# Fitting a minibinder to an AraC-family regulator

This site mixes greasy side chains with charged ones, so a binder must cover nonpolar surface while accommodating the acids and bases beside it. The target is a transcriptional regulator of the AraC family from Bacillota, possibly a single domain of it. All structures and outcomes here are computed predictions, not measurements.

Target sequence: MKIEEFKDIKIAYMRRIGEYGLENKSLMEKFKLHLEHQELLDERTIILGIALDNPLYVSKENQRYDVGMIISDENIDYNLPIRNIDNGQYAVFEVEHDEKAISEFWENIQTLTADLVLDDSKPIIERYTFPKIASNLCEFCIPLK

The starting binder has 63 residues, with an N-terminal loop and three helices: MDDFEELAGSAAQGWILREILKEADDDGRISEEVYERGAREARRAFSGPALRLFLRMLERVLR

The predicted pose of the binder on its target:
């Protein structure tokens, strides 16, 4: 676990509105193809998956999921909307990218974050980078107060 | 990037589980009452494979 400060991060993104689940995978696949067609997918590309709505308070048909790429050059036409990621500190956990490891991570989240003050007003972010995906790893960025 | 999309959206399940675990005891276990409420919320939030995966995670933290 590492503490990172997110500041002035912008993404070019796609959004799906609807129940979380299988269609999140479909959105990510569509996004990856878009980047490939635009020649934007390379070893420096950072992709974020963001569940924006708390399903305890937002009905299935209104839940938002964003898939985006962190951008540094605003002069490039990504042919996608652009938005900011909430600034602040994030606890970044590196997890093996498989169903068992991810399930165990979430089952133990209370212990893993026992000494942290989490910010429930911000979404948890899935982060995918080329080097980590190549090593079968992914990251969960949990916002802190 | 290869094959990362297979688990896209898994943090949404974790986000809901995290909210439920706020009611867990010191051992990270939840009561049957909390479990039943969490399962009810999950059925409103997810369907299909996502729902099944979430319910399995929830059962593993039941007292």
């Amino acid at each position: 676990m590492k503490i990172e400060e997110f500041k002035d991060i912008k993404i070019a993104y796609m959004r799906r509105i609807g129940e979380y689940g299988l269609e999140n995978k479909s959105l990510m696949e569509k996004f990856k193809l878009h980047l490939e067609h635009q020649e934007l997918l390379d070893e420096r590309t950072i992709i974020l998956g963001i569940a924006l709505d708390n399903p305890l308070y937002v009905s299935k048909e209104n839940q938002r999921y964003d898939v985006g790429m962190i951008i540094s050059d605003e002069n490039i036409d990504y042919n996608l909307p652009i938005r900011n990621i909430d600034n602040g500190q994030y606890a970044v956990f590196e997890v093996e990218h498989d169903e068992k490891a991810i399930s165990e991570f979430w089952e133990n989240i209370q212990t893993l974050t026992a000494d942290l003050v989490l910010d429930d007003s911000k979404p948890i972010i899935e982060r995918y980078t080329f080097p980590k995906i190549a090593s079968n790893l992914c990251e969960f960025c949990i916002p802190l107060k | 990037m290869d094959d990362f999309e297979e688990l896209a959206g898994s943090a949404a399940q974790g986000w809901i589980l995290r909210e439920i675990l706020k009611e867990a005891d010191d051992d990270g276990r939840i009561s049957e009452e909390v479990y039943e409420r969490g399962a009810r919320e999950a059925r409103r939030a997810f369907s299909g494979p996502a729902l099944r995966l979430f319910l399995r995670m929830l059962e593993r933290v039941l007292r």

Each mutant is made from, and compared with, the best design so far, called the current lead.

## Helix 3 and the target's Glu99–Glu107 helix

All told, the p.Leu53Met mutant is predicted to bind more strongly than the starting design. Leu53, on binder helix 3, packs against target Glu99, while methionine keeps that contact and also reaches Ile102. Its longer, unbranched chain probably gives better access to this nonpolar neighbor. The mutant becomes the current lead.

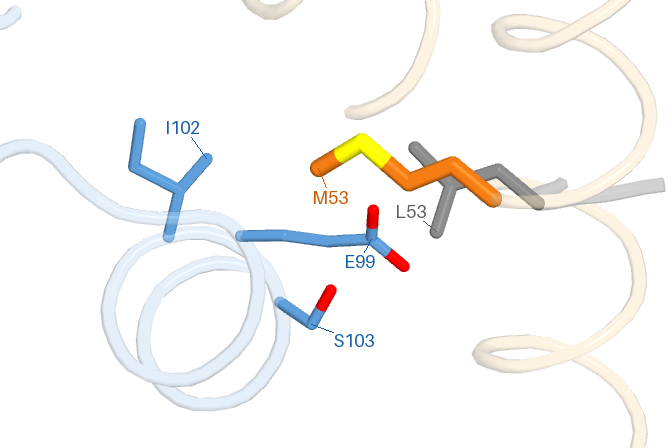
The p.Leu53Met substitution beside target Glu99 and Ile102, with the old side chain gray, the new one orange and target residues blue. Throughout, dashed lines are the polar contacts of just the one model drawn; the text counts only contacts that most of the models share.

Introducing p.Arg60Lys decreases the predicted affinity. Further along helix 3, Arg60 packs against target Glu107 and forms a salt bridge with it. Lysine retains the packing but loses the bridge, despite its positive charge. That is the visible difference, though it does not establish that this position needs a charge pair. Arg60 stays.

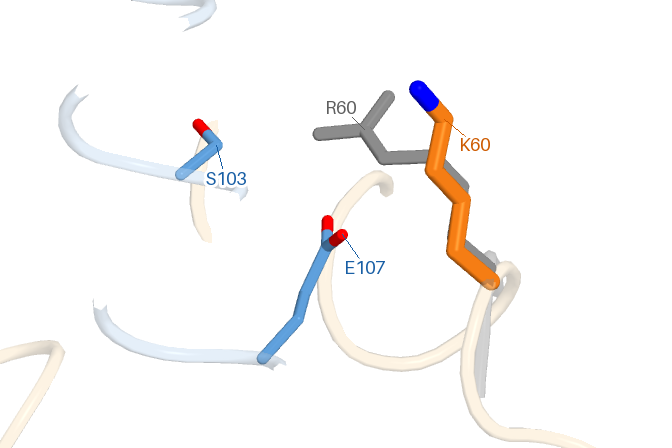
The p.Arg60Lys substitution near target Ser103 and Glu107.

## The Pro55 loop and the binder's N-terminal loop

With p.Ala45Tyr, binding is probably far looser than in the current lead. Both residues, on binder helix 2, touch target Pro55, so the ring finds no new partner, and binder Ala8 loses contact with target Asn24. A bulky group here may push the binder out of position. Alanine is retained.

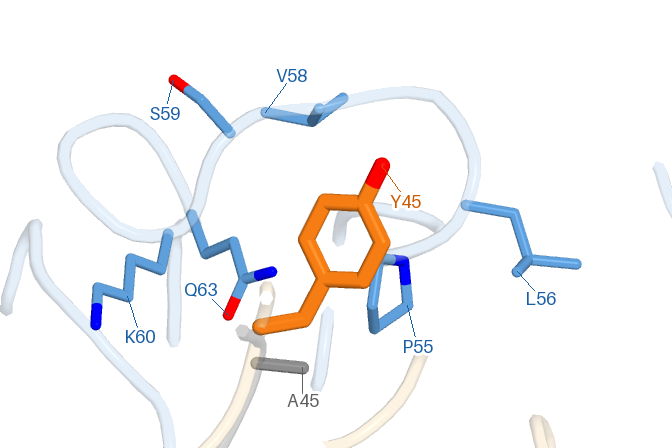
The p.Ala45Tyr substitution beside target Pro55, Leu56 and Gln63.

The interaction made by p.Leu7Phe/p.Ala50Gln gains predicted strength. In the binder's N-terminal loop, Phe7 meets the same target residues as leucine: His97, Asp98, Glu99 and Ile102. On helix 3, Gln50 packs against target Tyr20 and Gly21, which alanine only grazes. Elsewhere, binder Ala11 and Gln13 gain contact with target Trp106, while some other contacts lapse. Fuller packing may explain the gain, but neither substitution can be credited alone. Both are carried forward.

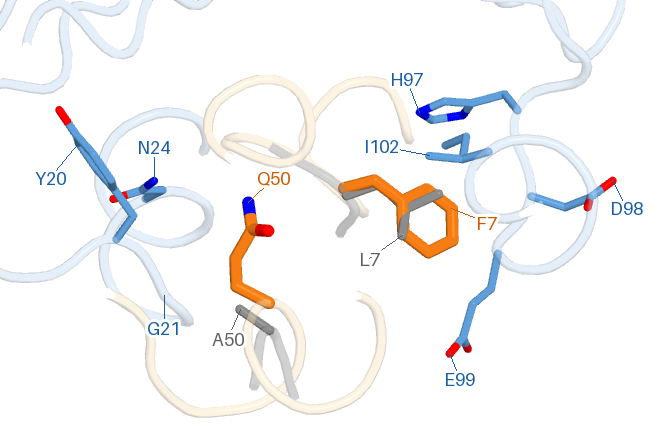
The p.Leu7Phe/p.Ala50Gln substitutions with target His97, Asp98, Glu99, Ile102, Tyr20 and Gly21.

## The target-facing side of helix 1

For p.Glu19Tyr, the affinity forecast shows essentially no departure from the current lead. Binder Glu19 rests on target Leu56, near the like charge of target Asp120. Tyrosine keeps the packing and removes that pairing, which suggests the repulsion costs little. The lead keeps glutamate.

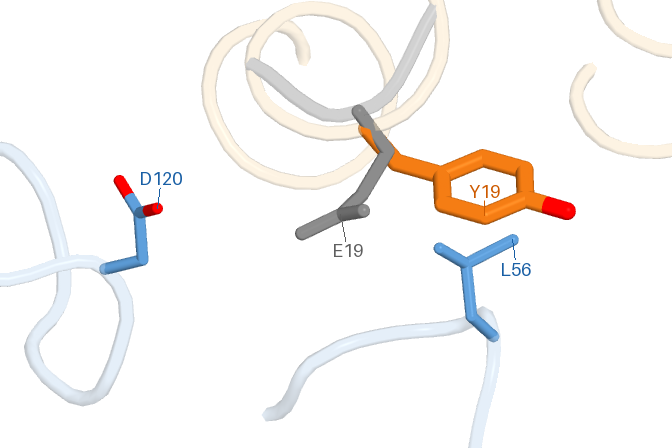
The p.Glu19Tyr substitution near target Leu56 and Asp120.

Overall, p.Ala11Arg is expected to bind far more weakly. Ala11 nestles among target Trp106, Ile124, Glu126 and Phe140, with its backbone hydrogen-bonded to Glu126. The mutant cannot be placed reliably, so its contacts are unknown. A long, charged chain probably has no room in this largely nonpolar recess, even with an acid nearby. It is dropped.

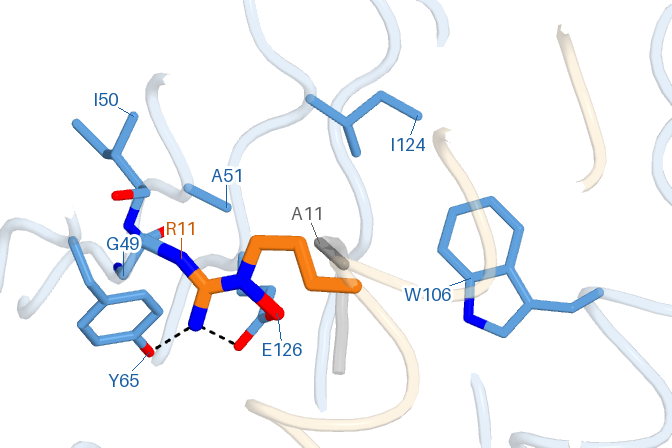
The p.Ala11Arg substitution among target Trp106, Ile124 and Glu126.

Introducing p.Ile16Met greatly increases the predicted affinity. Both side chains lie against target Pro55 and Leu56, but neighboring contacts shift. Binder Trp15 gains target Ile124 and binder Arg18 gains Ile109 and Leu118, while Ala11 and Gln13 lose Trp106 and Trp15 loses a hydrogen bond to the target's Ala51 backbone. Replacing a β-branched residue with a flexible one may let helix 1 settle better. This mutant becomes the current lead.

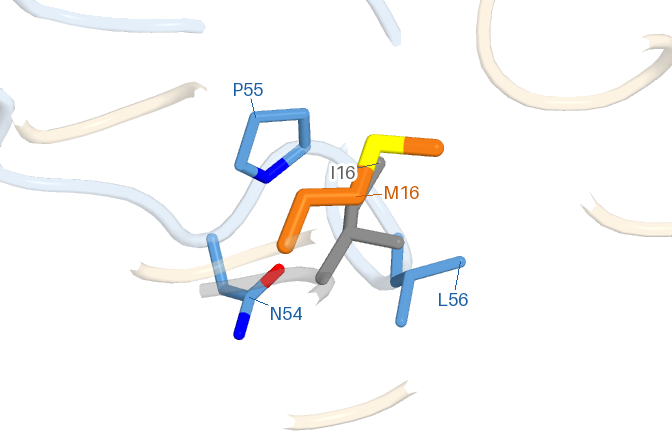
The p.Ile16Met substitution against target Pro55 and Leu56.

The p.Leu21Asn mutant is probably a far looser binder. Leu21, on helix 1, packs against target Gln110 and hydrogen-bonds to it through the backbone. Asparagine preserves both, so the contacts do not explain the drop. Its polarity and lower helix propensity are possible causes. Leucine stays.

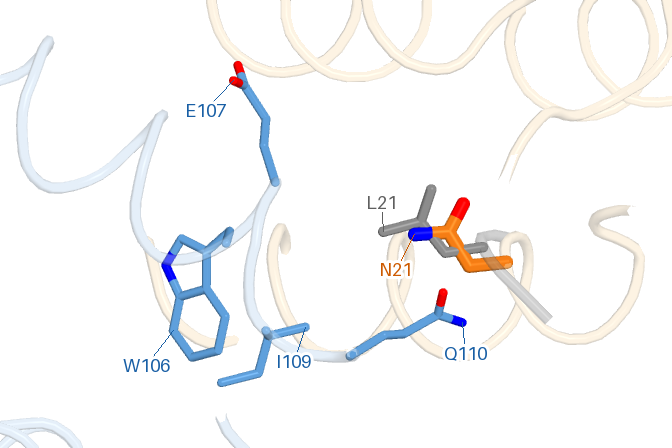
The p.Leu21Asn substitution beside target Glu107 and Gln110.

## Polar edges around Lys25 and Gln110

The interaction made by p.Glu6Asp keeps about the same predicted strength. Either acid, in the binder's N-terminal loop, forms a salt bridge with target Lys25, so chain length seems to matter little here. The lead is unchanged.

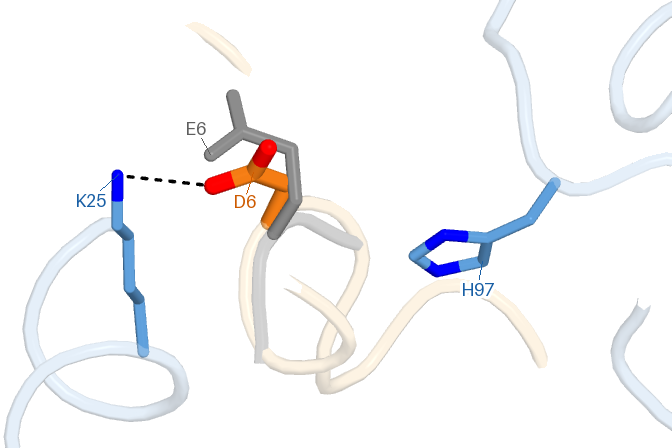
The p.Glu6Asp substitution near target Lys25.

For p.Leu21Arg, the computed affinity declines from the current lead. Arginine still packs against target Gln110, but exchanges the backbone hydrogen bond to it for a bond to the target's Glu107 backbone. Binder Trp15 loses target Lys122 and Ile124, and binder Arg18 loses Ile109. Together with the asparagine result, this suggests that a nonpolar residue at position 21 seats helix 1 better. Leucine is again retained.

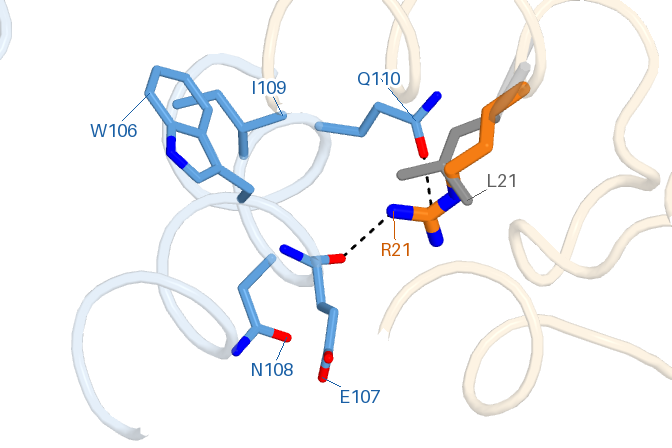
The p.Leu21Arg substitution beside target Glu107 and Gln110.

On balance, p.Glu5Tyr/p.Ser47Val is predicted to bind much as the current lead does. Tyr5 keeps the N-terminal loop's packing on target Lys25, Met28 and Glu29. It replaces a like-charge pairing with Glu29 by a hydrogen bond, but gives up a salt bridge to target Lys32, which binder Asp2 now engages. In the loop after helix 2, Val47 preserves the backbone bond to target Tyr20 and adds contact with target Glu19. Gains and losses may cancel, and neither substitution is kept.

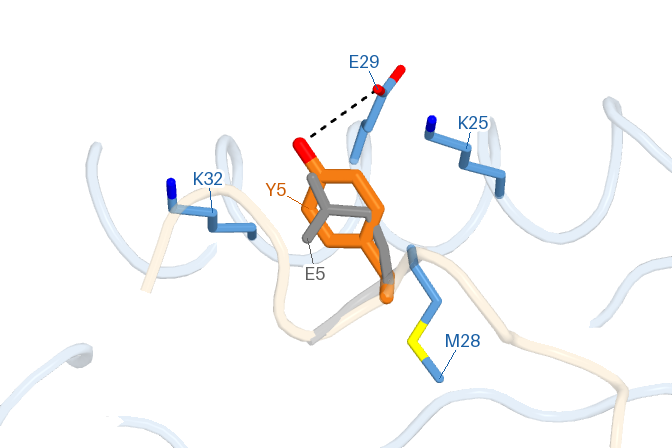
The p.Glu5Tyr substitution among target Lys25, Met28, Glu29 and Lys32.

## Contacts around Leu56 and Glu107

Introducing p.Glu41Leu leaves the predicted affinity about the same. Glu41, on binder helix 2, packs against target Leu56, whereas leucine scarcely reaches it. Binder Ala45 gains a backbone hydrogen bond to target Gln63. Added hydrophobicity probably offers little when it makes so little contact, and glutamate stays.

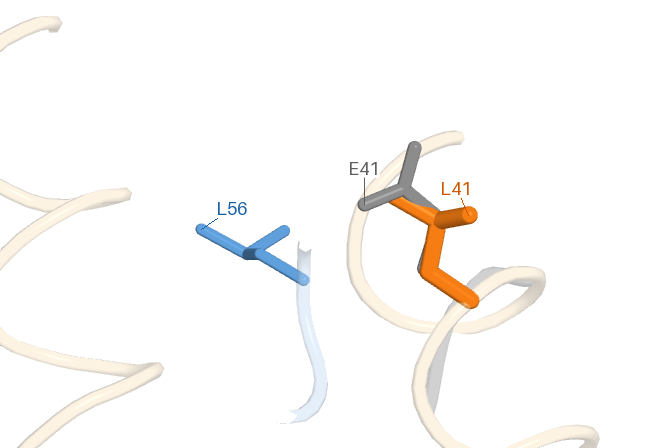
The p.Glu41Leu substitution near target Leu56.

The p.Glu6Gln/p.Arg60Asp mutant is probably indistinguishable in affinity from the current lead. Binder Gln6 loses the salt bridge to target Lys25. Binder Asp60 still packs against target Glu107, but faces it with a like charge. Neither bridge therefore appears essential, and a lost bridge alone is a poor explanation for the earlier Lys60 result. The pair is not adopted.

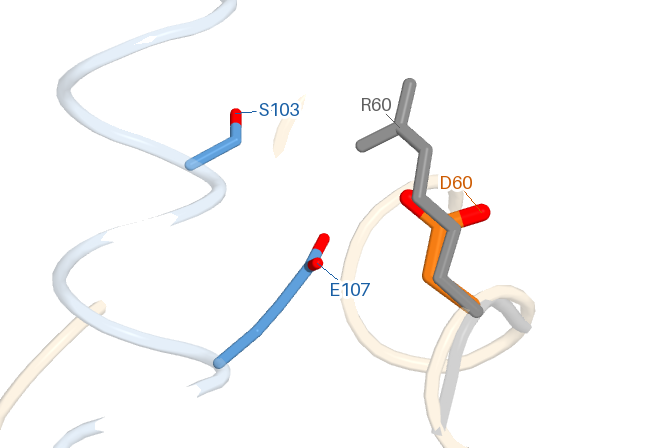
The p.Arg60Asp substitution near target Ser103 and Glu107.

## Close packing around Trp106 and Pro55

The interaction made by p.Gly14Ile/p.Met16Ser loses a great deal of predicted strength. In the lead's helix 1, Gly14 just brushes target Trp106, and Met16 covers target Pro55 and Leu56. The mutant has no dependable modelled placement. Isoleucine may crowd Trp106, and serine may leave the nonpolar patch uncovered, but their effects cannot be separated. Both are discarded.

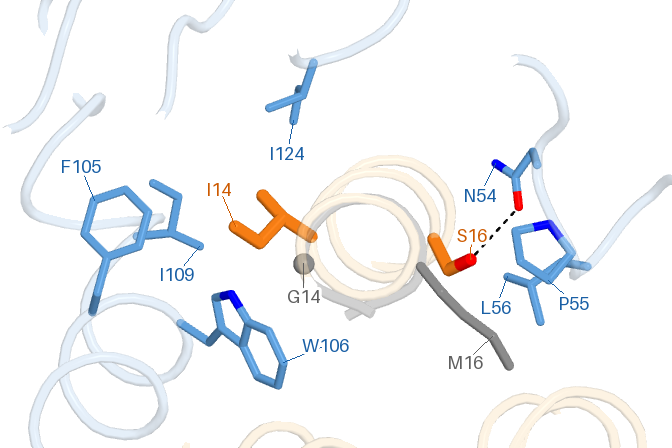
The p.Gly14Ile/p.Met16Ser substitutions with target Trp106, Pro55 and Leu56.

For p.Ala45Leu, the affinity prediction is a decline. Leucine still touches target Pro55, but the backbone hydrogen bond from binder position 45 to target Tyr20 disappears. Binder Trp15 also loses target Leu52 and Lys122, and binder Met57 loses Trp106. As with tyrosine, extra bulk here seems to disturb distant contacts, so alanine stays.

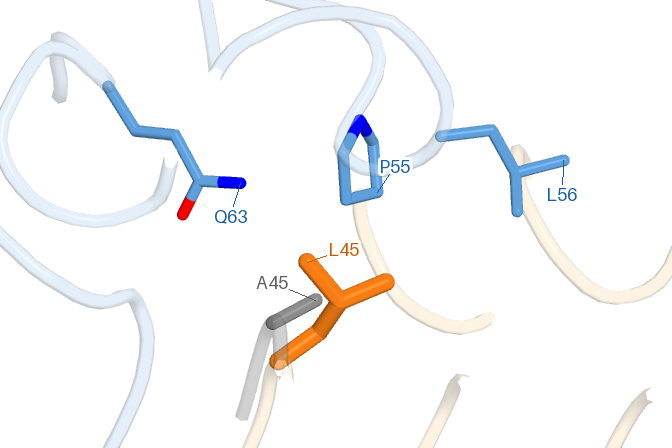
The p.Ala45Leu substitution beside target Pro55, Leu56 and Gln63.

All told, p.Ala12Val is predicted to bind more weakly. On helix 1, valine keeps alanine's contacts with target Tyr20 and Pro55 and adds Ala51. However, binder Ala8 loses target Tyr65, and binder Trp15 loses Lys122 and Pro123. The branched side chain may wedge the helix away from the surface, and it is not kept.

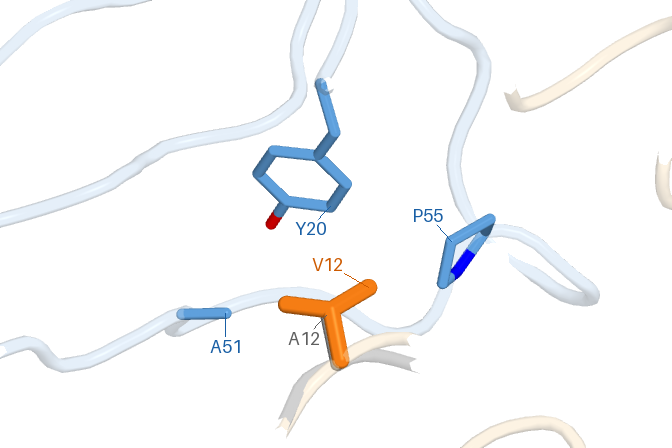
The p.Ala12Val substitution among target Tyr20, Ala51 and Pro55.

## What this target wants from a binder

The best design is p.Leu7Phe/p.Ile16Met/p.Ala50Gln/p.Leu53Met. Its interface is confidently modelled, and it is predicted to bind far more strongly than the starting design.

Final sequence: MDDFEEFAGSAAQGWMLREILKEADDDGRISEEVYERGAREARRAFSGPQLRMFLRMLERVLR

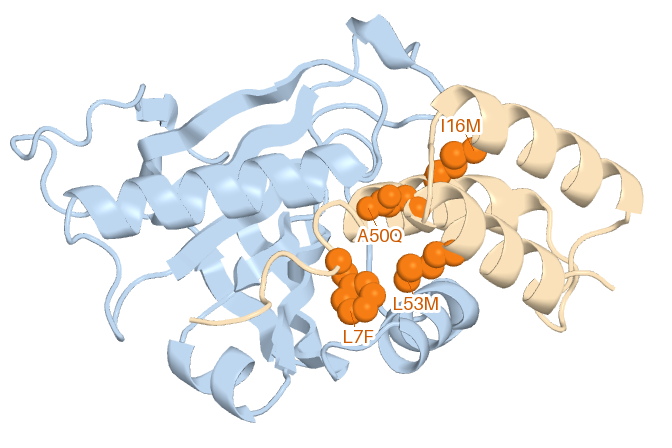
The final complex, with the target pale blue, the binder pale orange and side chains that differ from the start as orange spheres.

The predictions favor a closely seated helix 1. Binder residues 9 to 11 hydrogen-bond through their backbones to target Glu126, Trp15 lies between the target's Leu52–Asn54 and Lys122–Ile124 segments, and Arg18 and Lys22 pair with target Asp120. In the N-terminal loop, Met1 and Phe4 cover target Ile47, Tyr128 and Ile133. Apart from position 11, these anchors are untested by substitution.

Flexible nonpolar side chains are favored at binder position 16, against target Pro55 and Leu56, and at 53, against Ile102. Leucine is preferred at 21, and Phe7 and Gln50 are supported as a pair. Positions 11, 12 and 45 favor the small alanine, and Gly14 is prudently left alone.

Charges at binder positions 5, 6, 19 and 41 look negotiable, with no predicted gain from the changes tried. Position 60 is ambiguous, since lysine fares worse while aspartate is tolerated alongside Gln6. The predictions mainly warn against bulk where the binder already lies close to the target, and against polar replacements for Leu21.